# Reshaping a nanobody against a DUF302 protein

The target is a DUF302 domain-containing protein from Hyphomicrobiales, possibly just one domain of it, and the binder is a 119-residue nanobody. All structures and binding effects here are computed, and none has been tested experimentally.

Target: MRFALFTRTLPANVRVYINPAHVVAVDTFANYTRIHTLAAAQDSIGPMHTIGVVEGIDQVISALQHAATG

Starting nanobody: EVQLVESGGGVVQPGGSLRLSCAASGSDFSLFALAWYRQAPGKQRELVALISRDGSTDSADSVKGRFTISRVNAKDTVYLQMNSLRPEDTALYYCYMEGDEGYRLVPYWGQGTLVTVSS

Folding the sequences together gives this model.
Amino acid sequence: MRFALFTRTLPANVRVYINPAHVVAVDTFANYTRIHTLAAAQDSIGPMHTIGVVEGIDQVISALQHAATG
Amino acid sequence: EVQLVESGGGVVQPGGSLRLSCAASGSDFSLFALAWYRQAPGKQRELVALISRDGSTDSADSVKGRFTISRVNAKDTVYLQMNSLRPEDTALYYCYMEGDEGYRLVPYWGQGTLVTVSS
Repeated sequence: MRFALFTRTLPANVRVYINPAHVVAVDTFANYTRIHTLAAAQDSIGPMHTIGVVEGIDQVISALQHAATG
Repeated sequence: EVQLVESGGGVVQPGGSLRLSCAASGSDFSLFALAWYRQAPGKQRELVALISRDGSTDSADSVKGRFTISRVNAKDTVYLQMNSLRPEDTALYYCYMEGDEGYRLVPYWGQGTLVTVSS
């Protein structure tokens, strides 16, 4: 299994690798894509961590599917 | 450390107008998408309007043409101009921001300001 690489919208221009096995949902908010992941530990928001990325939702889904086929 | 404080709610007759404000402290508003949500009694919280970092906006169909979101980044303030108010707009209105906690987005909510539209 490989990780998918994206560029975060916040903090701007920071790279992030996403394990496709931990992605529970992908949606849009404003003009960016949100990747909702399941974290190993719960914090004050709960077990789901959301990462905003600049890539469009179709690109994000394609990249996650490609990484999952390892 | 980020705090959001709403103001401008009140009681208004149908067809009236209100302007809601949300002031932030602790961070540079220009880095974030901002939104207004509302929750009517007995209903789920719903998105009313949002404004992106680049200033582009979107709003729920039920308020299009009547409500306008805007931001003044130099004042760390977001506004909701509500015109042609209807009884169904009665709700607690919340300011919302997605902030940064280093590796993930974190939702920040204000405490809400009540808008009541009644004759």

Residues are numbered sequentially along each chain, without an antibody numbering scheme.

CDR3 makes most of the starting contacts. Its L105 lies against target Y32, R34, T50 and G52 and pairs backbones with T50. Binder E98, D100 and R104 form salt bridges with target R34, R8 and D43, respectively. Binder A33, Y96 and E98 gather around target F29, CDR1's F32 rests on target L10, and CDR2 reaches target T9, A30 and N31.

Each step mutates the best nanobody so far, called the parent.

## Step 1: A33E/R104L

The thing to know about A33E/R104L is that it weakens the predicted interaction. In the parent, CDR1's A33 touches target F29, while CDR3's R104 bridges to target D43 and lies against I45 and H49. The variant has no reliable pose. Placing a charge beside an aromatic ring may be costly, but the two mutations cannot be separated.

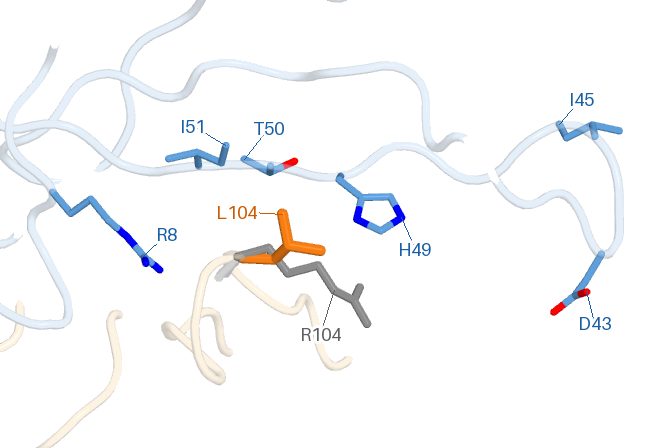
R104L near target D43, I45 and H49, with the old side chain gray, the new one orange and target residues blue. Here and below, any dashes link polar atoms that lie close in one sampled model; only those that persist from model to model count as bonds in the text.

## Step 2: D54L/L105S

Compared with the parent, D54L/L105S produces looser predicted binding. Leucine cannot keep the hydrogen bond from CDR2's D54 to target N31, and serine offers little of the nonpolar surface that L105 lays on the target's strands. Either loss could matter, and no dependable pose emerges to distinguish them.

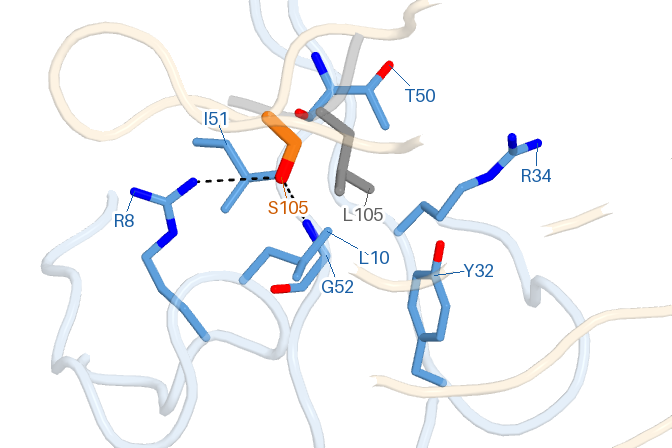
L105S beside target Y32, R34, T50 and G52.

## Step 3: F32Y/D100H

Where F32Y/D100H is made, the nanobody's predicted affinity climbs. Both positions stay against target L10, and H100 trades the salt bridge with target R8 for a hydrogen bond to the L10 backbone. Nearby, binder Y103 gains a hydrogen bond to target H49, both Y103 and L105 reach target I51, and L105 leaves target Y32.

The R8 salt bridge thus appears dispensable, though neither mutation can claim the gain alone. This variant becomes the parent.

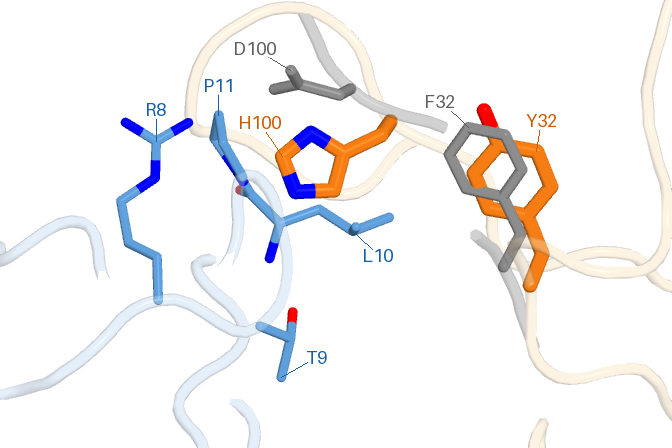
F32Y and D100H around target R8, T9, L10 and P11.

## Step 4: R104I

The R104I variant is predicted to bind about as well as the parent. Isoleucine keeps the packing on target I45 and H49 but gives up the D43 salt bridge and hydrogen bonds to the target backbone at G46 and M48. Binder Y103 also loses hold of H49. Nonpolar packing seems sufficient at 104, but with no gain, the parent stays.

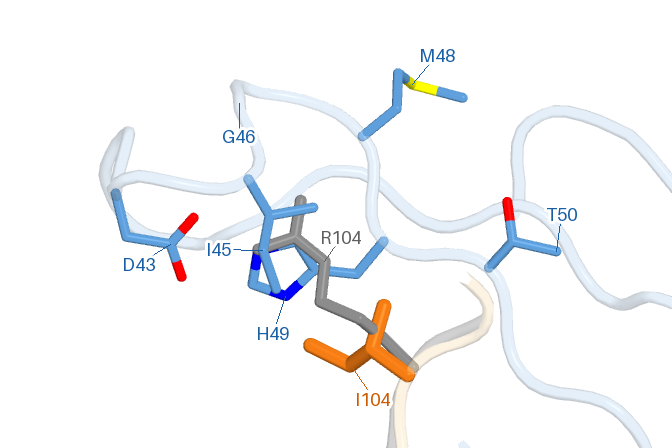
R104I among target D43, I45, G46, M48 and H49.

## Step 5: G102N

The thing to know about G102N is that it leaves the predicted interaction essentially unchanged. CDR3's G102 only grazes target R8, and asparagine finds no lasting partner. Binder H100 and Y103 pick up target P11, and Y103 gains a backbone hydrogen bond to R8 while leaving H49 and I51. These exchanges may cancel out, and the mutation is not kept.

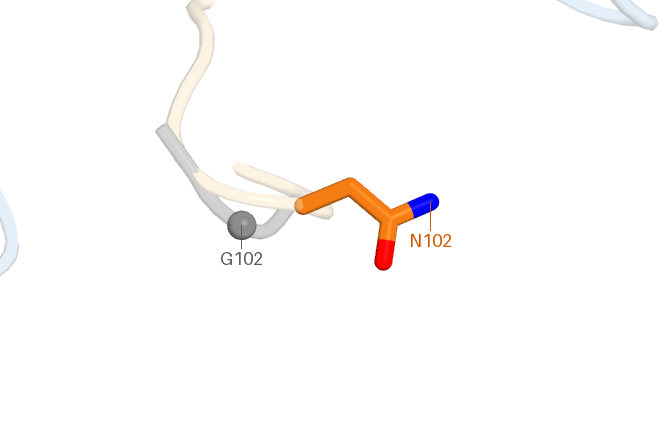
G102N, with no target residue close enough to be drawn.

## Step 6: A33L/L105F

Set against the parent, A33L/L105F gives much looser modeled binding, with no credible pose. Binder A33 had sat against target F29 and Y32, and L105 against R34, T50, I51 and G52. Both replacements remain hydrophobic but are larger, so crowding at one or both sites is plausible.

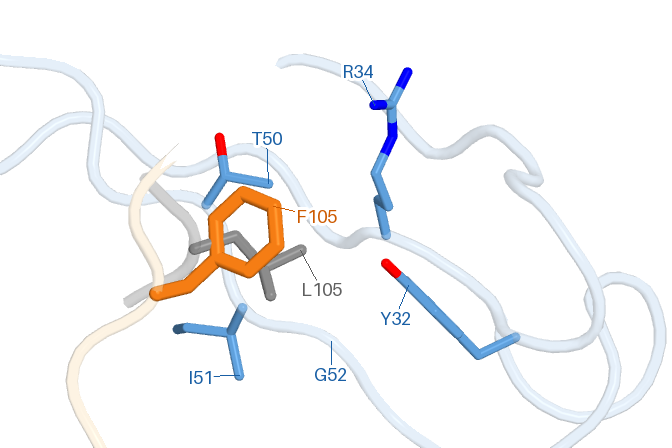
L105F laid onto the parent's pose, beside target Y32, R34, T50, I51 and G52.

## Step 7: H100E/Y103G

With H100E/Y103G, predicted affinity rises. E100 still packs on target L10 but lacks histidine's hydrogen bond to its backbone. G103 gives up tyrosine's hydrogen bond to target H49 and its packing on H49 and I51, and only brushes the surface.

These lost contacts do not explain the gain, although glycine might let CDR3 bend more comfortably. Both mutations pass into the new parent.

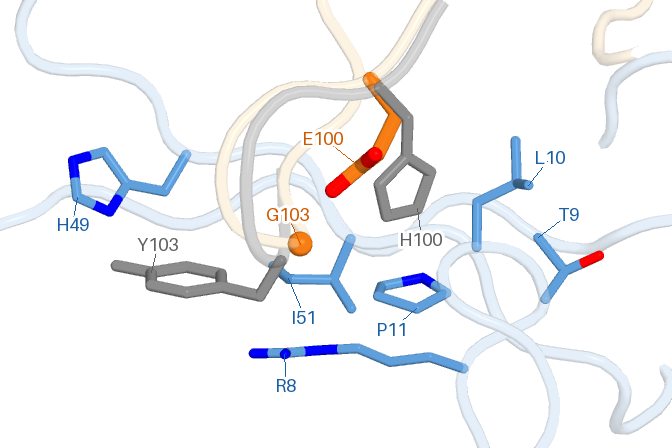
H100E and Y103G near target R8, L10, P11, H49 and I51.

## Step 8: L50R/L105F

The L50R/L105F variant is expected to bind far worse and has no convincing pose. CDR2's L50 had rested on target A30, a small nonpolar residue with little to offer a long, charged arginine. Phenylalanine again replaces the leucine on the target's strands. Its presence in two large drops casts suspicion on L105F without isolating it.

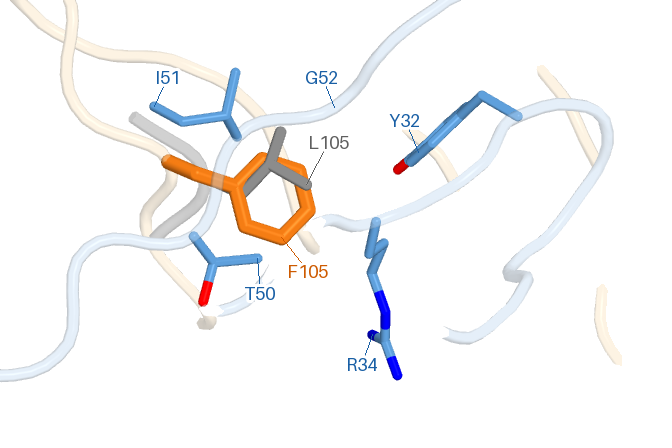
L105F overlaid on the parent's pose, with target R34, T50, I51 and G52 nearby.

## Step 9: G103N/L105D

The thing to know about G103N/L105D is that it sharply weakens the modeled interaction, leaving the pose unresolved. Asparagine restricts the backbone where G103 skims the target. Aspartate puts a short, charged side chain where L105 packed on target T50, I51 and G52. Target R34 is close, but any attraction to it seems insufficient to rescue the pair.

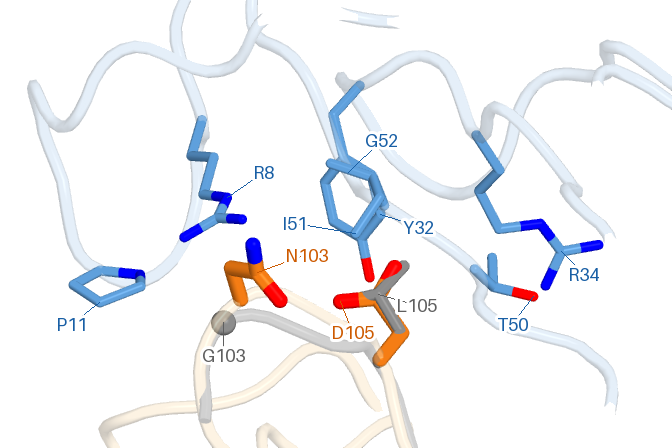
G103N and L105D placed on the parent's pose, near target R8, P11, R34, T50 and I51.

## Step 10: S52K

Relative to the parent, S52K produces far looser predicted binding. CDR2's S52 makes only glancing contact with target A30 and N31, yet this single change leaves no trustworthy pose. The site may lack room for lysine or a partner for its charge, so a light contact need not mean a free position.

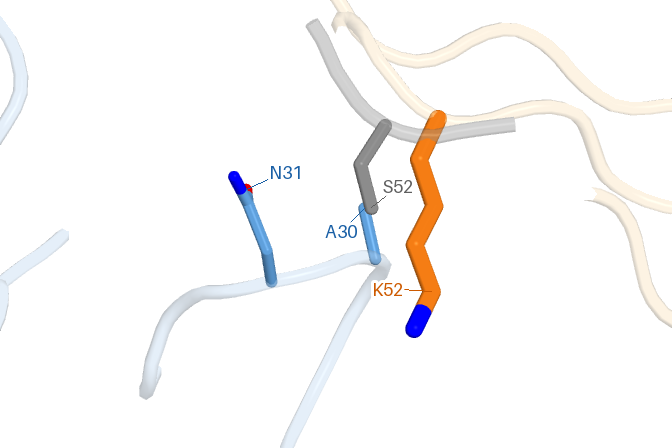
S52K next to target A30 and N31.

## Step 11: R104I

Where R104I is made in the current parent, predicted affinity climbs. Here R104 bridges to target D43 and both hydrogen-bonds to and packs on H49. Isoleucine drops the polar bonds, keeps the H49 packing and adds target I45, a good match for its branched hydrocarbon side chain.

The same mutation was neutral in step 4, when arginine already reached I45 and binder Y103 had H49 contacts to lose. That difference may explain the benefit now. I104 is carried forward.

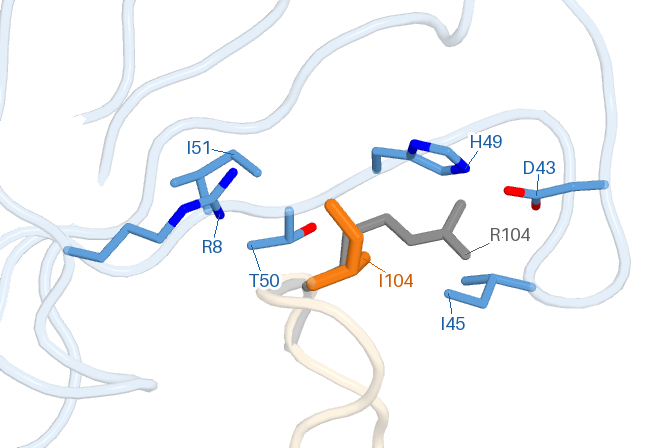
R104I beside target D43, I45 and H49.

## Step 12: E98Y

The E98Y variant binds far worse in the prediction and finds no reliable pose. CDR3's E98 packs on target F29 and Y32, hydrogen-bonds to that Y32 and forms a salt bridge with R34. Tyrosine is bulkier and uncharged, so it probably disturbs the fit as well as removing the bridge.

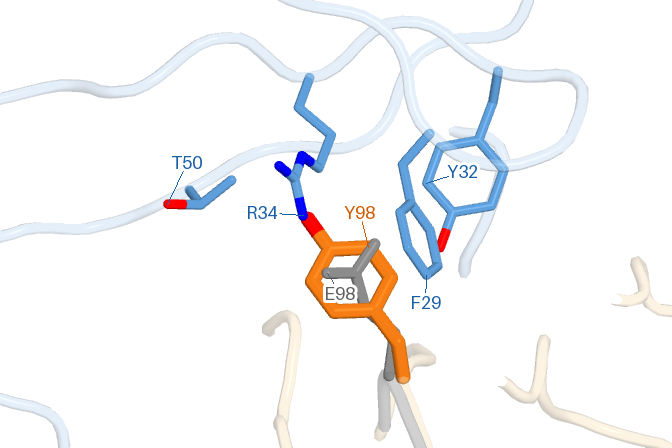
E98Y laid onto the parent's pose, among target F29, Y32 and R34.

## Step 13: S52T/Y96D

The thing to know about S52T/Y96D is that it greatly weakens predicted binding. Threonine retains a hydroxyl but adds a methyl group where S52 hydrogen-bonds to the target's N31 backbone. Aspartate replaces the CDR3 ring that lay against target F29 with a charge. Without a dependable pose, either change could be responsible.

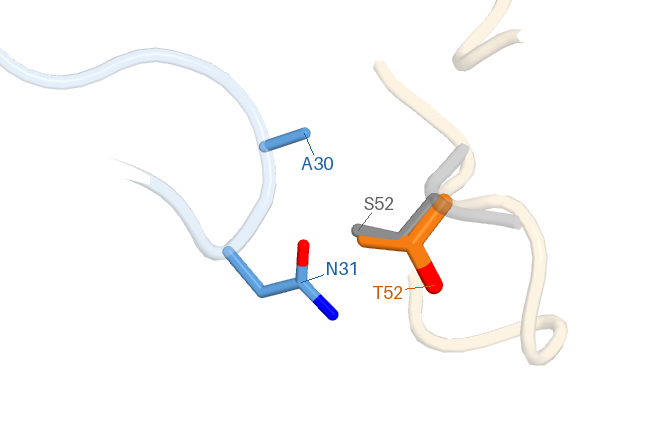
S52T overlaid on the parent's pose, by target A30 and N31.

## Step 14: R53Y

Compared with the parent, R53Y gives looser modeled binding. CDR2's R53 grazes target T9 and L10, whereas tyrosine grazes target N31 and Y32. Binder E100 also loses its packing on target P11. The ring gains no firm contact and may unsettle the neighboring loop, so R53 stays.

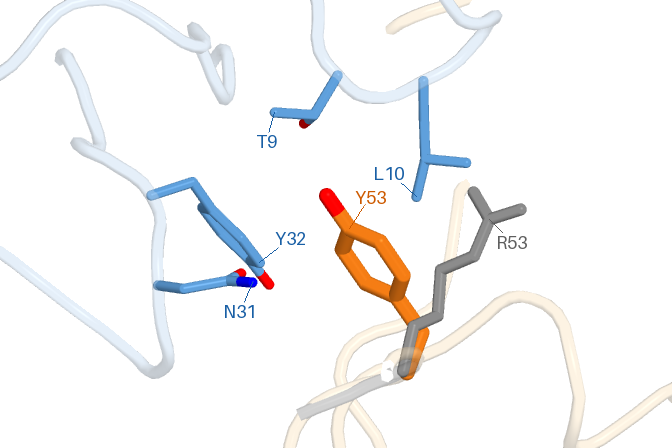
R53Y with target T9, L10, N31 and Y32.

## Step 15: D54E/E100Y

Where D54E/E100Y is made, expected affinity falls steeply and no clear pose remains. Glutamate lengthens a side chain that only brushed target N31, while tyrosine replaces the E100 that packed on target L10 and P11. Position 100 has accommodated aspartate, histidine and glutamate, so tyrosine may be too large, but D54E could also be at fault.

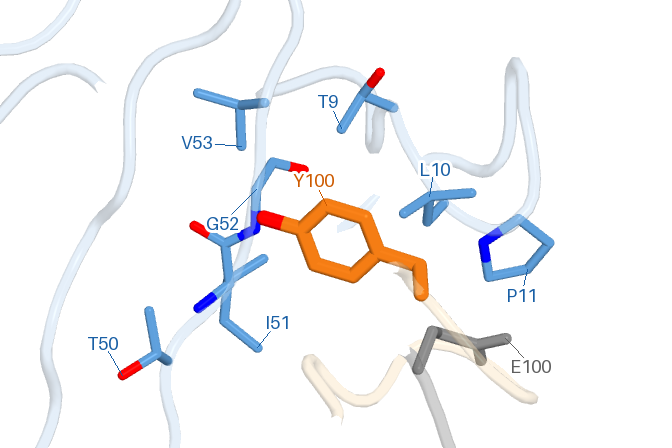
E100Y placed on the parent's pose, near target T9, L10, P11 and I51.

## Step 16: S52Q/E98W

The S52Q/E98W variant is predicted to bind much worse, again without a credible pose. Glutamine enlarges the serine that hydrogen-bonded to the target's N31 backbone, and tryptophan removes the charge paired with target R34. Both echo the single mutations in steps 10 and 12, suggesting that these sites tolerate bulk poorly.

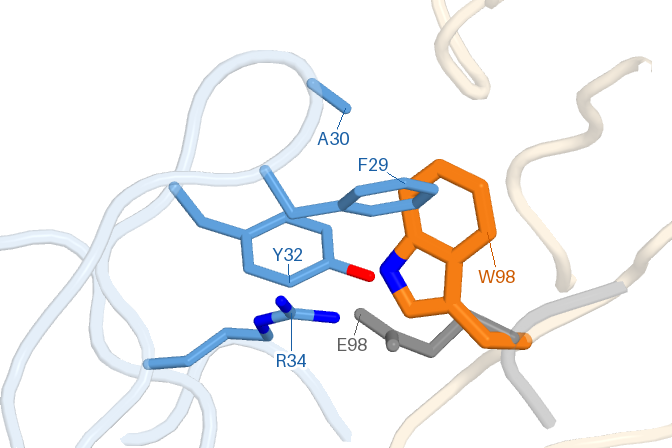
E98W laid onto the parent's pose, among target F29, A30, Y32 and R34.

## What this target wants

The best design comes from step 11 and carries F32Y/D100E/Y103G/R104I. It is predicted to bind far better than the starting nanobody, with moderate confidence in its modeled interface.

Final nanobody: EVQLVESGGGVVQPGGSLRLSCAASGSDFSLYALAWYRQAPGKQRELVALISRDGSTDSADSVKGRFTISRVNAKDTVYLQMNSLRPEDTALYYCYMEGEEGGILVPYWGQGTLVTVSS

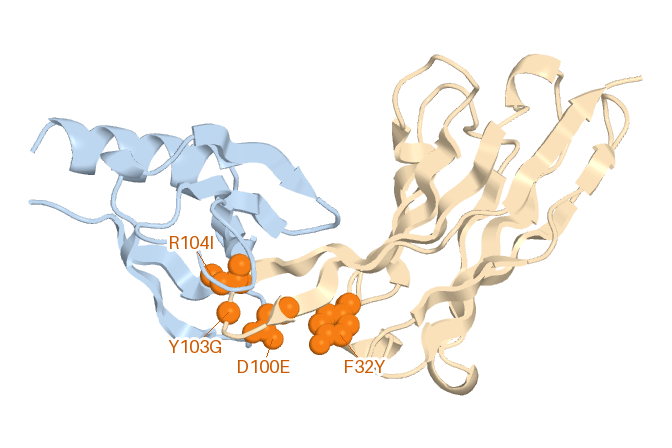
The final complex, with the target pale blue, the nanobody pale orange and side chains that differ from the start as orange spheres.

The predictions favor nonpolar packing from CDR3. Binder I104 and V106 cover target I45, while L105 lies across L10, R34, T50, I51 and G52 and pairs backbones with T50. Every variant replacing L105 fared worse, though each carried a second mutation. Glycine suits 103 in this design, where its backbone hydrogen-bonds to target R8.

Around target F29, the models favor a small A33, a nonpolar L50, an aromatic Y96 and an acidic E98 that also engages target Y32 and R34. They favor a small, polar S52 against the target's N31 backbone, with binder Y32 and E100 covering target L10.

The starting salt bridges to target R8 and D43 appear expendable, while the one to R34 looks worth keeping. The clearest changes to avoid are a long side chain at binder position 52, an aromatic ring at 98 and, less severely, tyrosine at 53.